User: Which surface does this minibinder cover on its target, a methyltransferase type 12 domain-containing protein from Methanosarcinales?

Target: MFRLFVRGYLAAMIAEDNPDVYITAVEISSDMVTVAREYIEERKLEDRVRFVALDAADEVMMEELGEFDLVYSTLAMHHWKDPEKVISNLLKVVGDGGVLFIHDLRRVWWLYYLPLHNSGFIDSIRAAYMPDEIKTIFQRLGINRCEIKRRFPYFMQSIIVRK

Starting binder: MKISDLTLPEAFIKALEAYKAGDNSEESQEIMLKVGQTMLQDVLDTPEPDDEEDEDLAELIRNNPEYAKSHAMAMVNALLAAIVAFDAAQ

A model of the two together, with the target as the first chain:
């Protein structure tokens, strides 16, 4: 199983609950990778969980990771400078019969227009994507079947693409 | 001023202020509930096409008024907690 995720602690919880799963976690910050590796070593999970410092927009480094049964990304998409490029790279590492699962913020109209200043959360909502925008990205990549589900508390969404 | 007279931005700002202050007064809880009920109504008014979970939610809310109130309250508390957590991380 392949996973892309911003925080290392979720990888540990999944590995502990699923003893037969191998996890590759990708993080752009090398300092955060160092912290995450220490946490994994403390829990004795280093034989099943690896952290790799890389930019998901880097096609060559992403392809070098190999293929995965599940590619999982959480709370990262609204930050991607080039979401089409990152999604393209993610799809390349989804193996035959595998799944791409993206969980992220969803733009909500009444949050978008609130006159709040200096709120990182509100700024993240404004940067988040609507389902139709996401479907358009996948269509440009040749993917016509993309399942998008709104998740509690309804400023979140899950995007599911099966290969 | 009646809580029913608050605009959504006014209610939201007051709810956020009350949450940050740890204000558990009945007035603050009523304001939070107003925000949560507005959030829930927006979800019910904007169903995603072909999403069975949206249809199941609408049916559950329609048939269970007590659940609807607790769900709306859970929604606004989750939103306010997310705002505080995201803003503190930056």
């Amino acid at each position: 199983m392949f996973r892309l995720f911003v925080r290392g602690y979720l990888a540990a919880m999944i590995a502990e609950d699923n003893p037969d799963v191998y996890i590759t976690a990708v993080e752009i910050s090398s300092d955060m990778v160092t912290v995450a590796r220490e946490y994994i070593e403390e829990r004795k999970l280093e034989d099943r969980v690896r952290f790799v410092a890389l930019d998901a927009a880097d096609e060559v480094m992403m392809e070098e990771l190999g293929e995965f049964d599940l590619v999982y990304s959480t709370l990262a998409m609204h930050h991607w400078k080039d979401p089409e490029k990152v999604i393209s790279n993610l799809l390349k590492v989804v193996g035959d019969g595998g799944v791409l699962f993206i969980h992220d913020l969803r733009r909500v109209w009444w949050l978008y227009y609130l006159p709040l200043h200096n709120s990182g959360f509100i700024d993240s909502i404004r940067a988040a994507y609507m389902p139709d925008e996401i479907k358009t990205i996948f269509q440009r990549l040749g993917i016509n079947r993309c399942e998008i589900k709104r998740r509690f508390p309804y400023f979140m969404q899950s995007i599911i693409v099966r290969k | 001023m009646k809580i029913s007279d608050l605009t959504l931005p006014e209610a939201f700002i007051k709810a956020l202020e009350a949450y940050k202050a740890g204000d558990n007064s009945e007035e603050s809880q009523e304001i939070m509930l107003k925000v949560g009920q507005t959030m829930l109504q927006d979800v019910l008014d904007t169903p995603e096409p072909d999403d069975e979970e949206d249809e199941d939610l609408a049916e559950l809310i329609r048939n269970n008024p007590e659940y609807a109130k607790s769900h709306a309250m859970a929604m606004v508390n989750a939103l306010l907690a997310a705002i505080v957590a995201f803003d503190a991380a930056q």

Model: It covers a largely hydrophobic patch formed by the target's W110, L114, F121 and F152 through F155, bordered by the charged R106 and R150 and the polar S119. All structures and outcomes here are computed, and none has been checked by experiment.

User: What happens with E17N, L57P, Y67F and H71Y together?

Model: Binder E17 and Y67 have no steady target contact. L57 rests on the target's Y154, while H71 hydrogen-bonds to that tyrosine and packs against F152. Predicted binding is sharply reduced, and the variant finds no reliable pose. Proline may disrupt helix 3, or tyrosine may crowd position 71, but these effects cannot be separated.

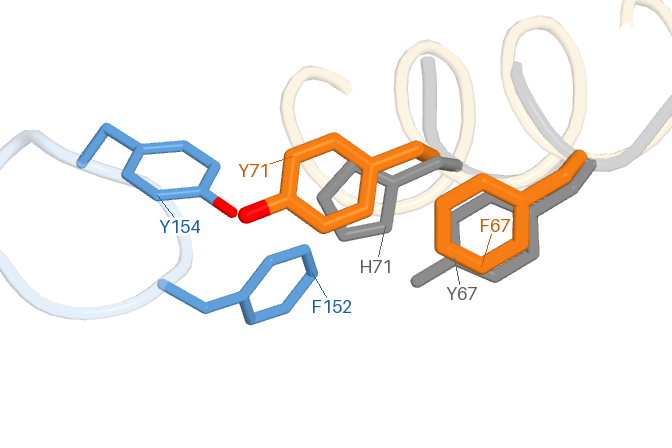
H71Y and Y67F overlaid on the earlier pose near target F152 and Y154, with old side chains gray, new ones orange and target residues blue. Each close-up shows one of several predicted models, with close polar atoms joined by dashes; the text follows the consensus of the predictions, so the two can differ.

User: And M39K alone?

Model: M39, in binder helix 2, lies against the target's W110. The variant comes out far behind in the prediction. The binder adopts a different pose, with K39 only grazing target L10. A charged side chain is probably a poor substitute for methionine against the tryptophan ring.

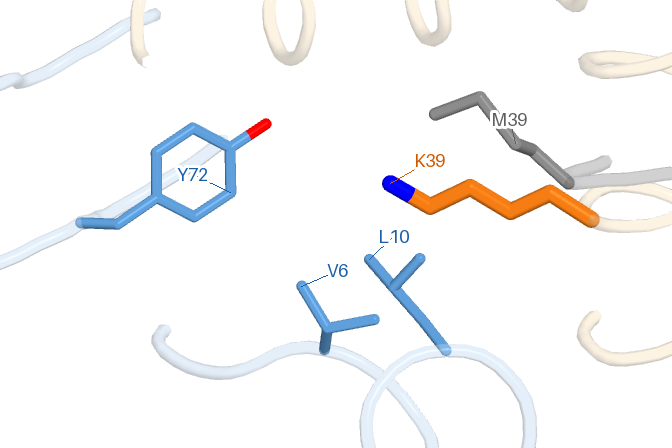
M39K near target V6, L10 and Y72, with the old binder overlaid on the new pose.

User: What about A74R?

Model: A74, in helix 4, touches the target's F152. Predicted binding is essentially unchanged. Arginine also packs on that ring, suggesting room for a longer side chain but no reward for it. The starting design remains the incumbent.

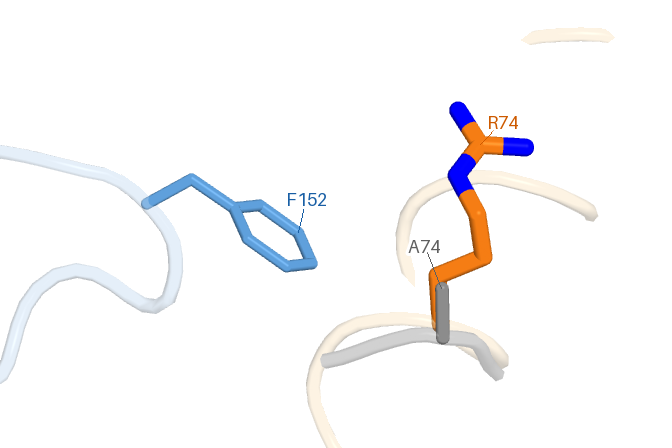
A74R beside target F152.

User: What does P9T do?

Model: P9, in helix 1, contacts the target's L114. The mutation is predicted to improve binding. Threonine keeps L114 and also reaches P115, so it may fit this target loop more closely. This variant becomes the incumbent.

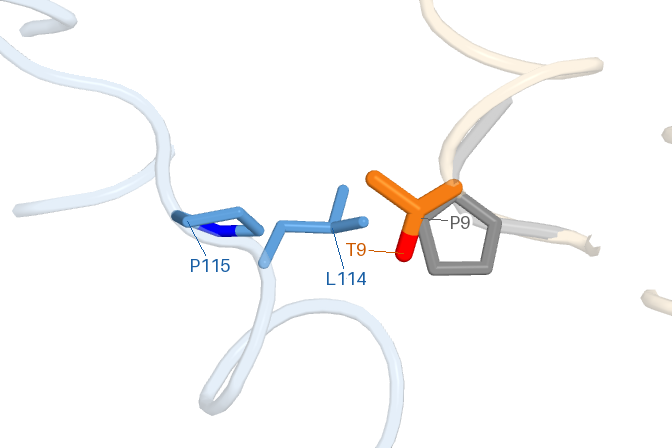
P9T with target L114 and P115.

User: How does D54N compare with that?

Model: D54, in helix 3, forms a salt bridge with the target's R150. The prediction comes out about level. Asparagine hydrogen-bonds to R150 instead, while binder T46 loses a hydrogen bond to it. A neutral polar partner seems adequate here, but the incumbent keeps D54.

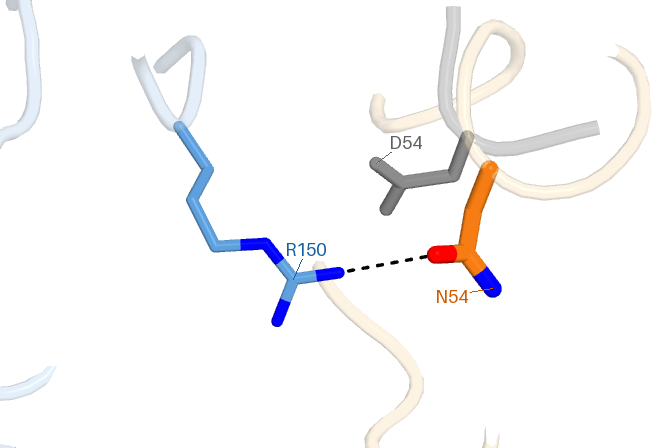
D54N next to target R150.

User: And D42Q?

Model: D42, in helix 2, sits against the target's W110. Predicted binding stays about the same. Glutamine retains the contact, suggesting that the negative charge is dispensable. Binder L8 and F12 come away from W110, and V43 loses its backbone hydrogen bond to target R150, at no evident net cost. The mutation is not kept.

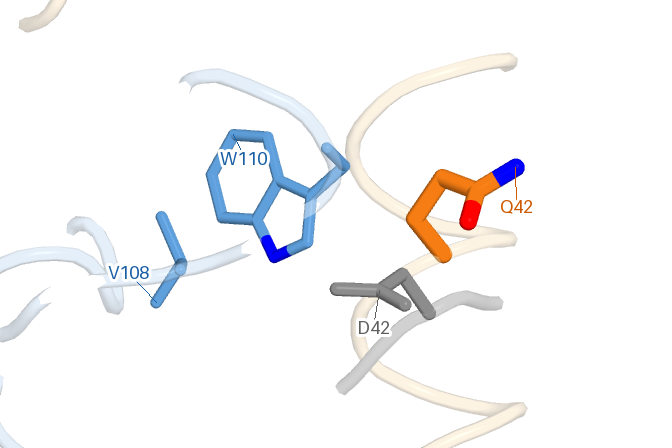
D42Q near target V108 and W110.

User: Suppose F12Y, D54T, A78H and D87E are combined?

Model: Binder F12 packs on the target's W110, L114 and L116, D54 pairs with R150, and A78 touches F152 and P153. D87 hydrogen-bonds to S119 and the backbone of G120 and F121. Together, the mutations are predicted to impair binding severely. Y12 retains only L114, T54 hydrogen-bonds to R150, and the new histidine keeps alanine's partners. E87 has no steady contact, perhaps because glutamate is too long for that arrangement of hydrogen bonds. This is a plausible cause, though it is not isolated.

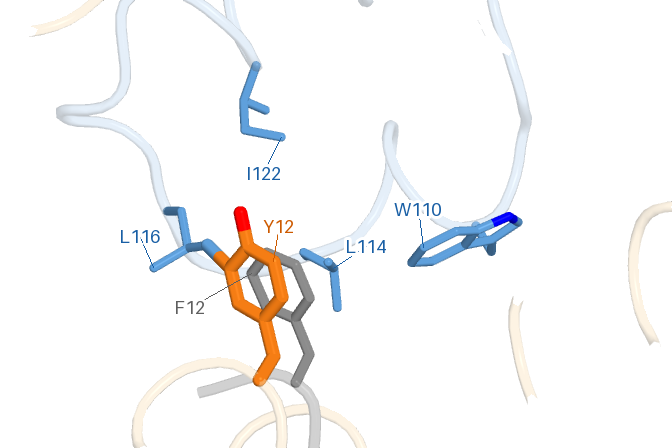
F12Y among target W110, L114, L116 and I122.

User: What about V43E?

Model: V43, in helix 2, packs against the target's R150 and Y154, and its backbone hydrogen-bonds to R150. Predicted binding is greatly reduced. Glutamate does form salt bridges with target R106 and R150, but binder T46 loses a hydrogen bond to R150 and E48 loses its salt bridge there. The new charge may compete with existing partners and be costly to bury beside Y154.

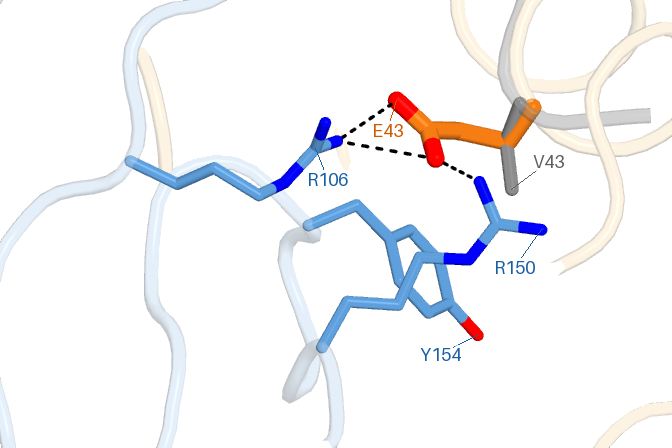
V43E with target R106, R150 and Y154.

User: How do T9L, H71F, I83M and D87A fare?

Model: Binder T9 touches the target's L114 and P115, H71 engages F152 and Y154, I83 rests on F121, and D87 bonds to the S119 to F121 stretch. This variant falls far behind the incumbent in the prediction. L9, F71 and M83 preserve the packing, and M83 adds target I122. However, F71 cannot hydrogen-bond to Y154, A87 makes no steady contact, and binder D54 loses its salt bridge to R150. The missing polar interactions may be responsible, though no single mutation can be blamed.

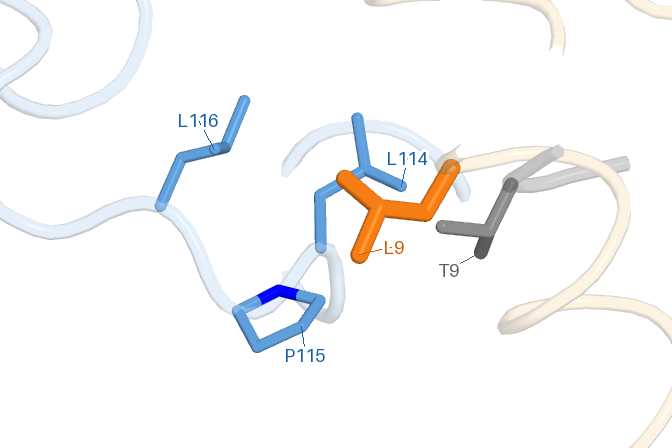
T9L beside target L114, P115 and L116.

User: What if H71V is made by itself?

Model: H71, in helix 4, packs on the target's F152 and Y154 and hydrogen-bonds to the latter. Predicted binding is reduced. Valine makes no steady target contact, probably because it is too short, and it offers no side-chain hydrogen bond. Histidine seems to suit this spot by combining a ring with polar atoms.

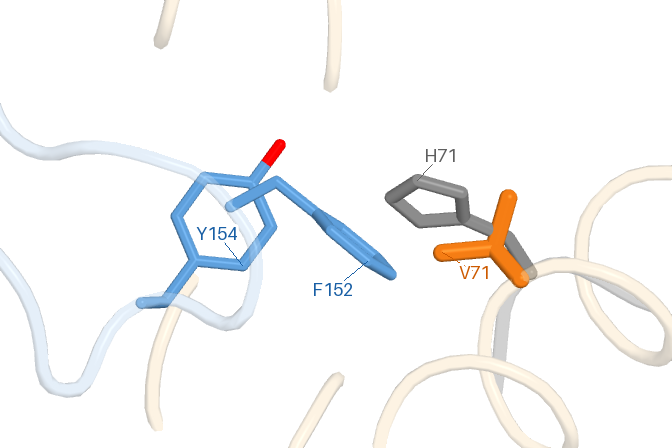
H71V near target F152 and Y154.

User: And F12V, P49E, D54E and F86M?

Model: Binder F12 lies against the target's W110, L114 and L116, while P49, in a loop, has no steady contact. D54 pairs with R150, and F86 packs on L105 and F121. Predicted binding is improved, and all four mutations pass into the new incumbent. V12 touches only L114, but neighboring I13 now reaches target L116. E49 stays out of contact, E54 keeps the salt bridge, and M86 keeps phenylalanine's partners. Less bulk at 12 and 86 may let the helices settle better, but several contacts are lost too, so the source of the gain is unclear.

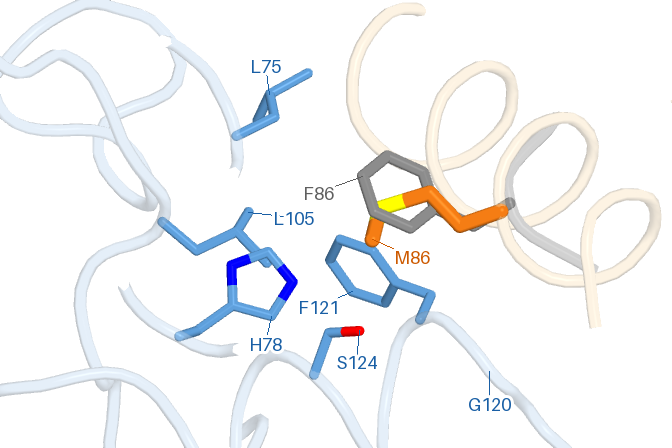
F86M among target L75, H78, L105, G120, F121 and S124.

User: What follows from L8M, E54D, L57V and L79W?

Model: Binder L8 contacts the target's W110, E54 pairs with R150, L57 now just brushes Y154, and L79 packs on F121 and F155. The set is predicted to impair binding strongly. D54 and V57 behave like their predecessors, but M8 has no steady contact. W79 gives up F121 and hydrogen-bonds to the backbone of P153, while binder I13 and M86 leave target L116 and L105. Tryptophan's bulk may disturb the surrounding packing, although the other mutations could contribute.

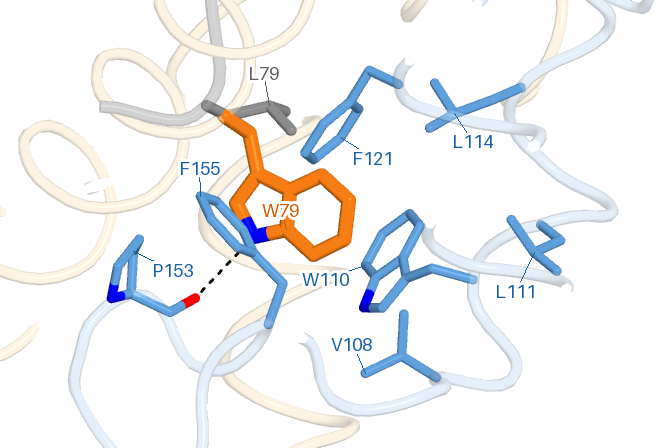
L79W near target W110, F121, P153 and F155.

User: What about V43I, P47D, A74W and L79Q?

Model: Binder V43 rests on the target's Y154, P47 grazes R150, A74 touches F152, and L79 contacts F121 and F155. The prediction puts this variant far behind. The pose shifts, with I43 and W74 keeping their partners and D47 making no steady contact. Like tryptophan, Q79 loses F121 and bonds to the P153 backbone. A polar group may be ill suited to this aromatic patch, but its effect is not isolated.

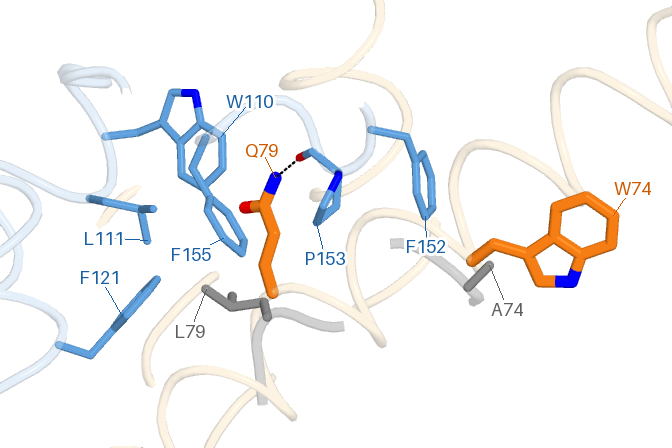
L79Q and A74W near target F121, F152, P153 and F155.

User: And L8H, E48K, A82R and M86N?

Model: Binder L8 packs on the target's W110, and E48 forms a salt bridge with R106 while lying against R150. A82 touches F121 and F155, and M86 touches L105 and F121. Predicted binding drops steeply. H8 hardly reaches W110, K48 has no steady contact, and N86 loses L105, while R82 still meets both phenylalanines. Repulsion between lysine and the target's arginines could contribute, as could the added polarity on hydrophobic surfaces.

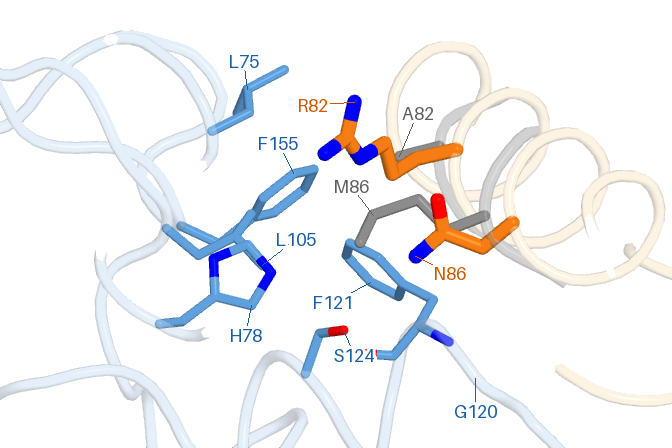
M86N and A82R near target L105, F121 and F155.

User: How about D42K, T46L, E54D and I83V?

Model: Binder D42 sits on the target's W110, T46 hydrogen-bonds to R150 through backbone and side chain, E54 pairs with R150, and I83 rests on F121. The variant comes out behind in the prediction. K42, D54 and V83 keep those contacts, but L46 only skims R150. Losing threonine's hydrogen bonds is a plausible reason, though the accompanying mutations leave it uncertain.

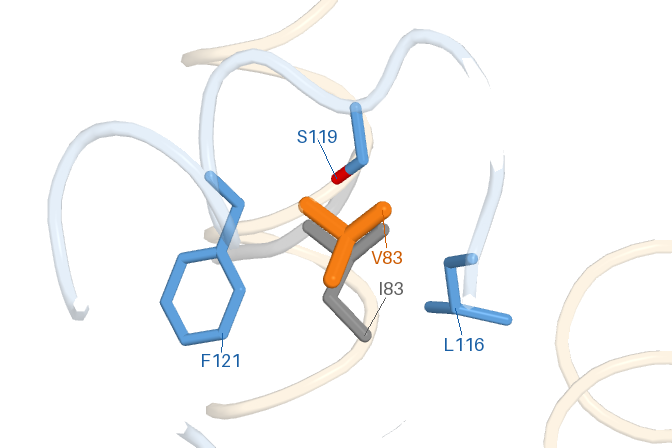
I83V beside target L116, S119 and F121.

User: Which design is best overall, and what does this target want?

Model: The best carries P9T, F12V, P49E, D54E and F86M. It has a confidently modelled interface and comes out far ahead of the start in predicted binding.

Final binder: MKISDLTLTEAVIKALEAYKAGDNSEESQEIMLKVGQTMLQDVLDTPEEDDEEEEDLAELIRNNPEYAKSHAMAMVNALLAAIVAMDAAQ

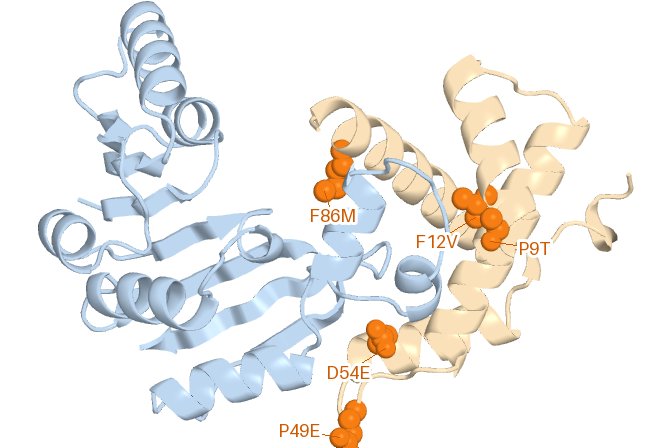
The whole final complex, with the target pale blue, the binder pale orange and side chains that differ from the start as orange spheres.

The predictions favor nonpolar binder side chains on the hydrophobic patch: L8 and M39 on target W110, V12 and I13 on L114 and L116, V43 on Y154, and L79, A82, I83 and M86 around F121. Threonine is preferred to proline at binder position 9, and histidine to valine at 71, where it hydrogen-bonds to target Y154.

At the edges, they favor polar partners: binder T46 and E54 for target R150, E48 for R106, and D87 for S119 and the adjoining backbone. Binder positions 42, 54 and 74 tolerate some substitution.

The clearest things to avoid are lysine at binder position 39 and glutamate at 43, despite its new salt bridges. Evidence from combined mutations also suggests avoiding proline at 57, bulky or polar replacements at 79, a positive charge at 48, and loss of the hydrogen bonds at 46 or 87.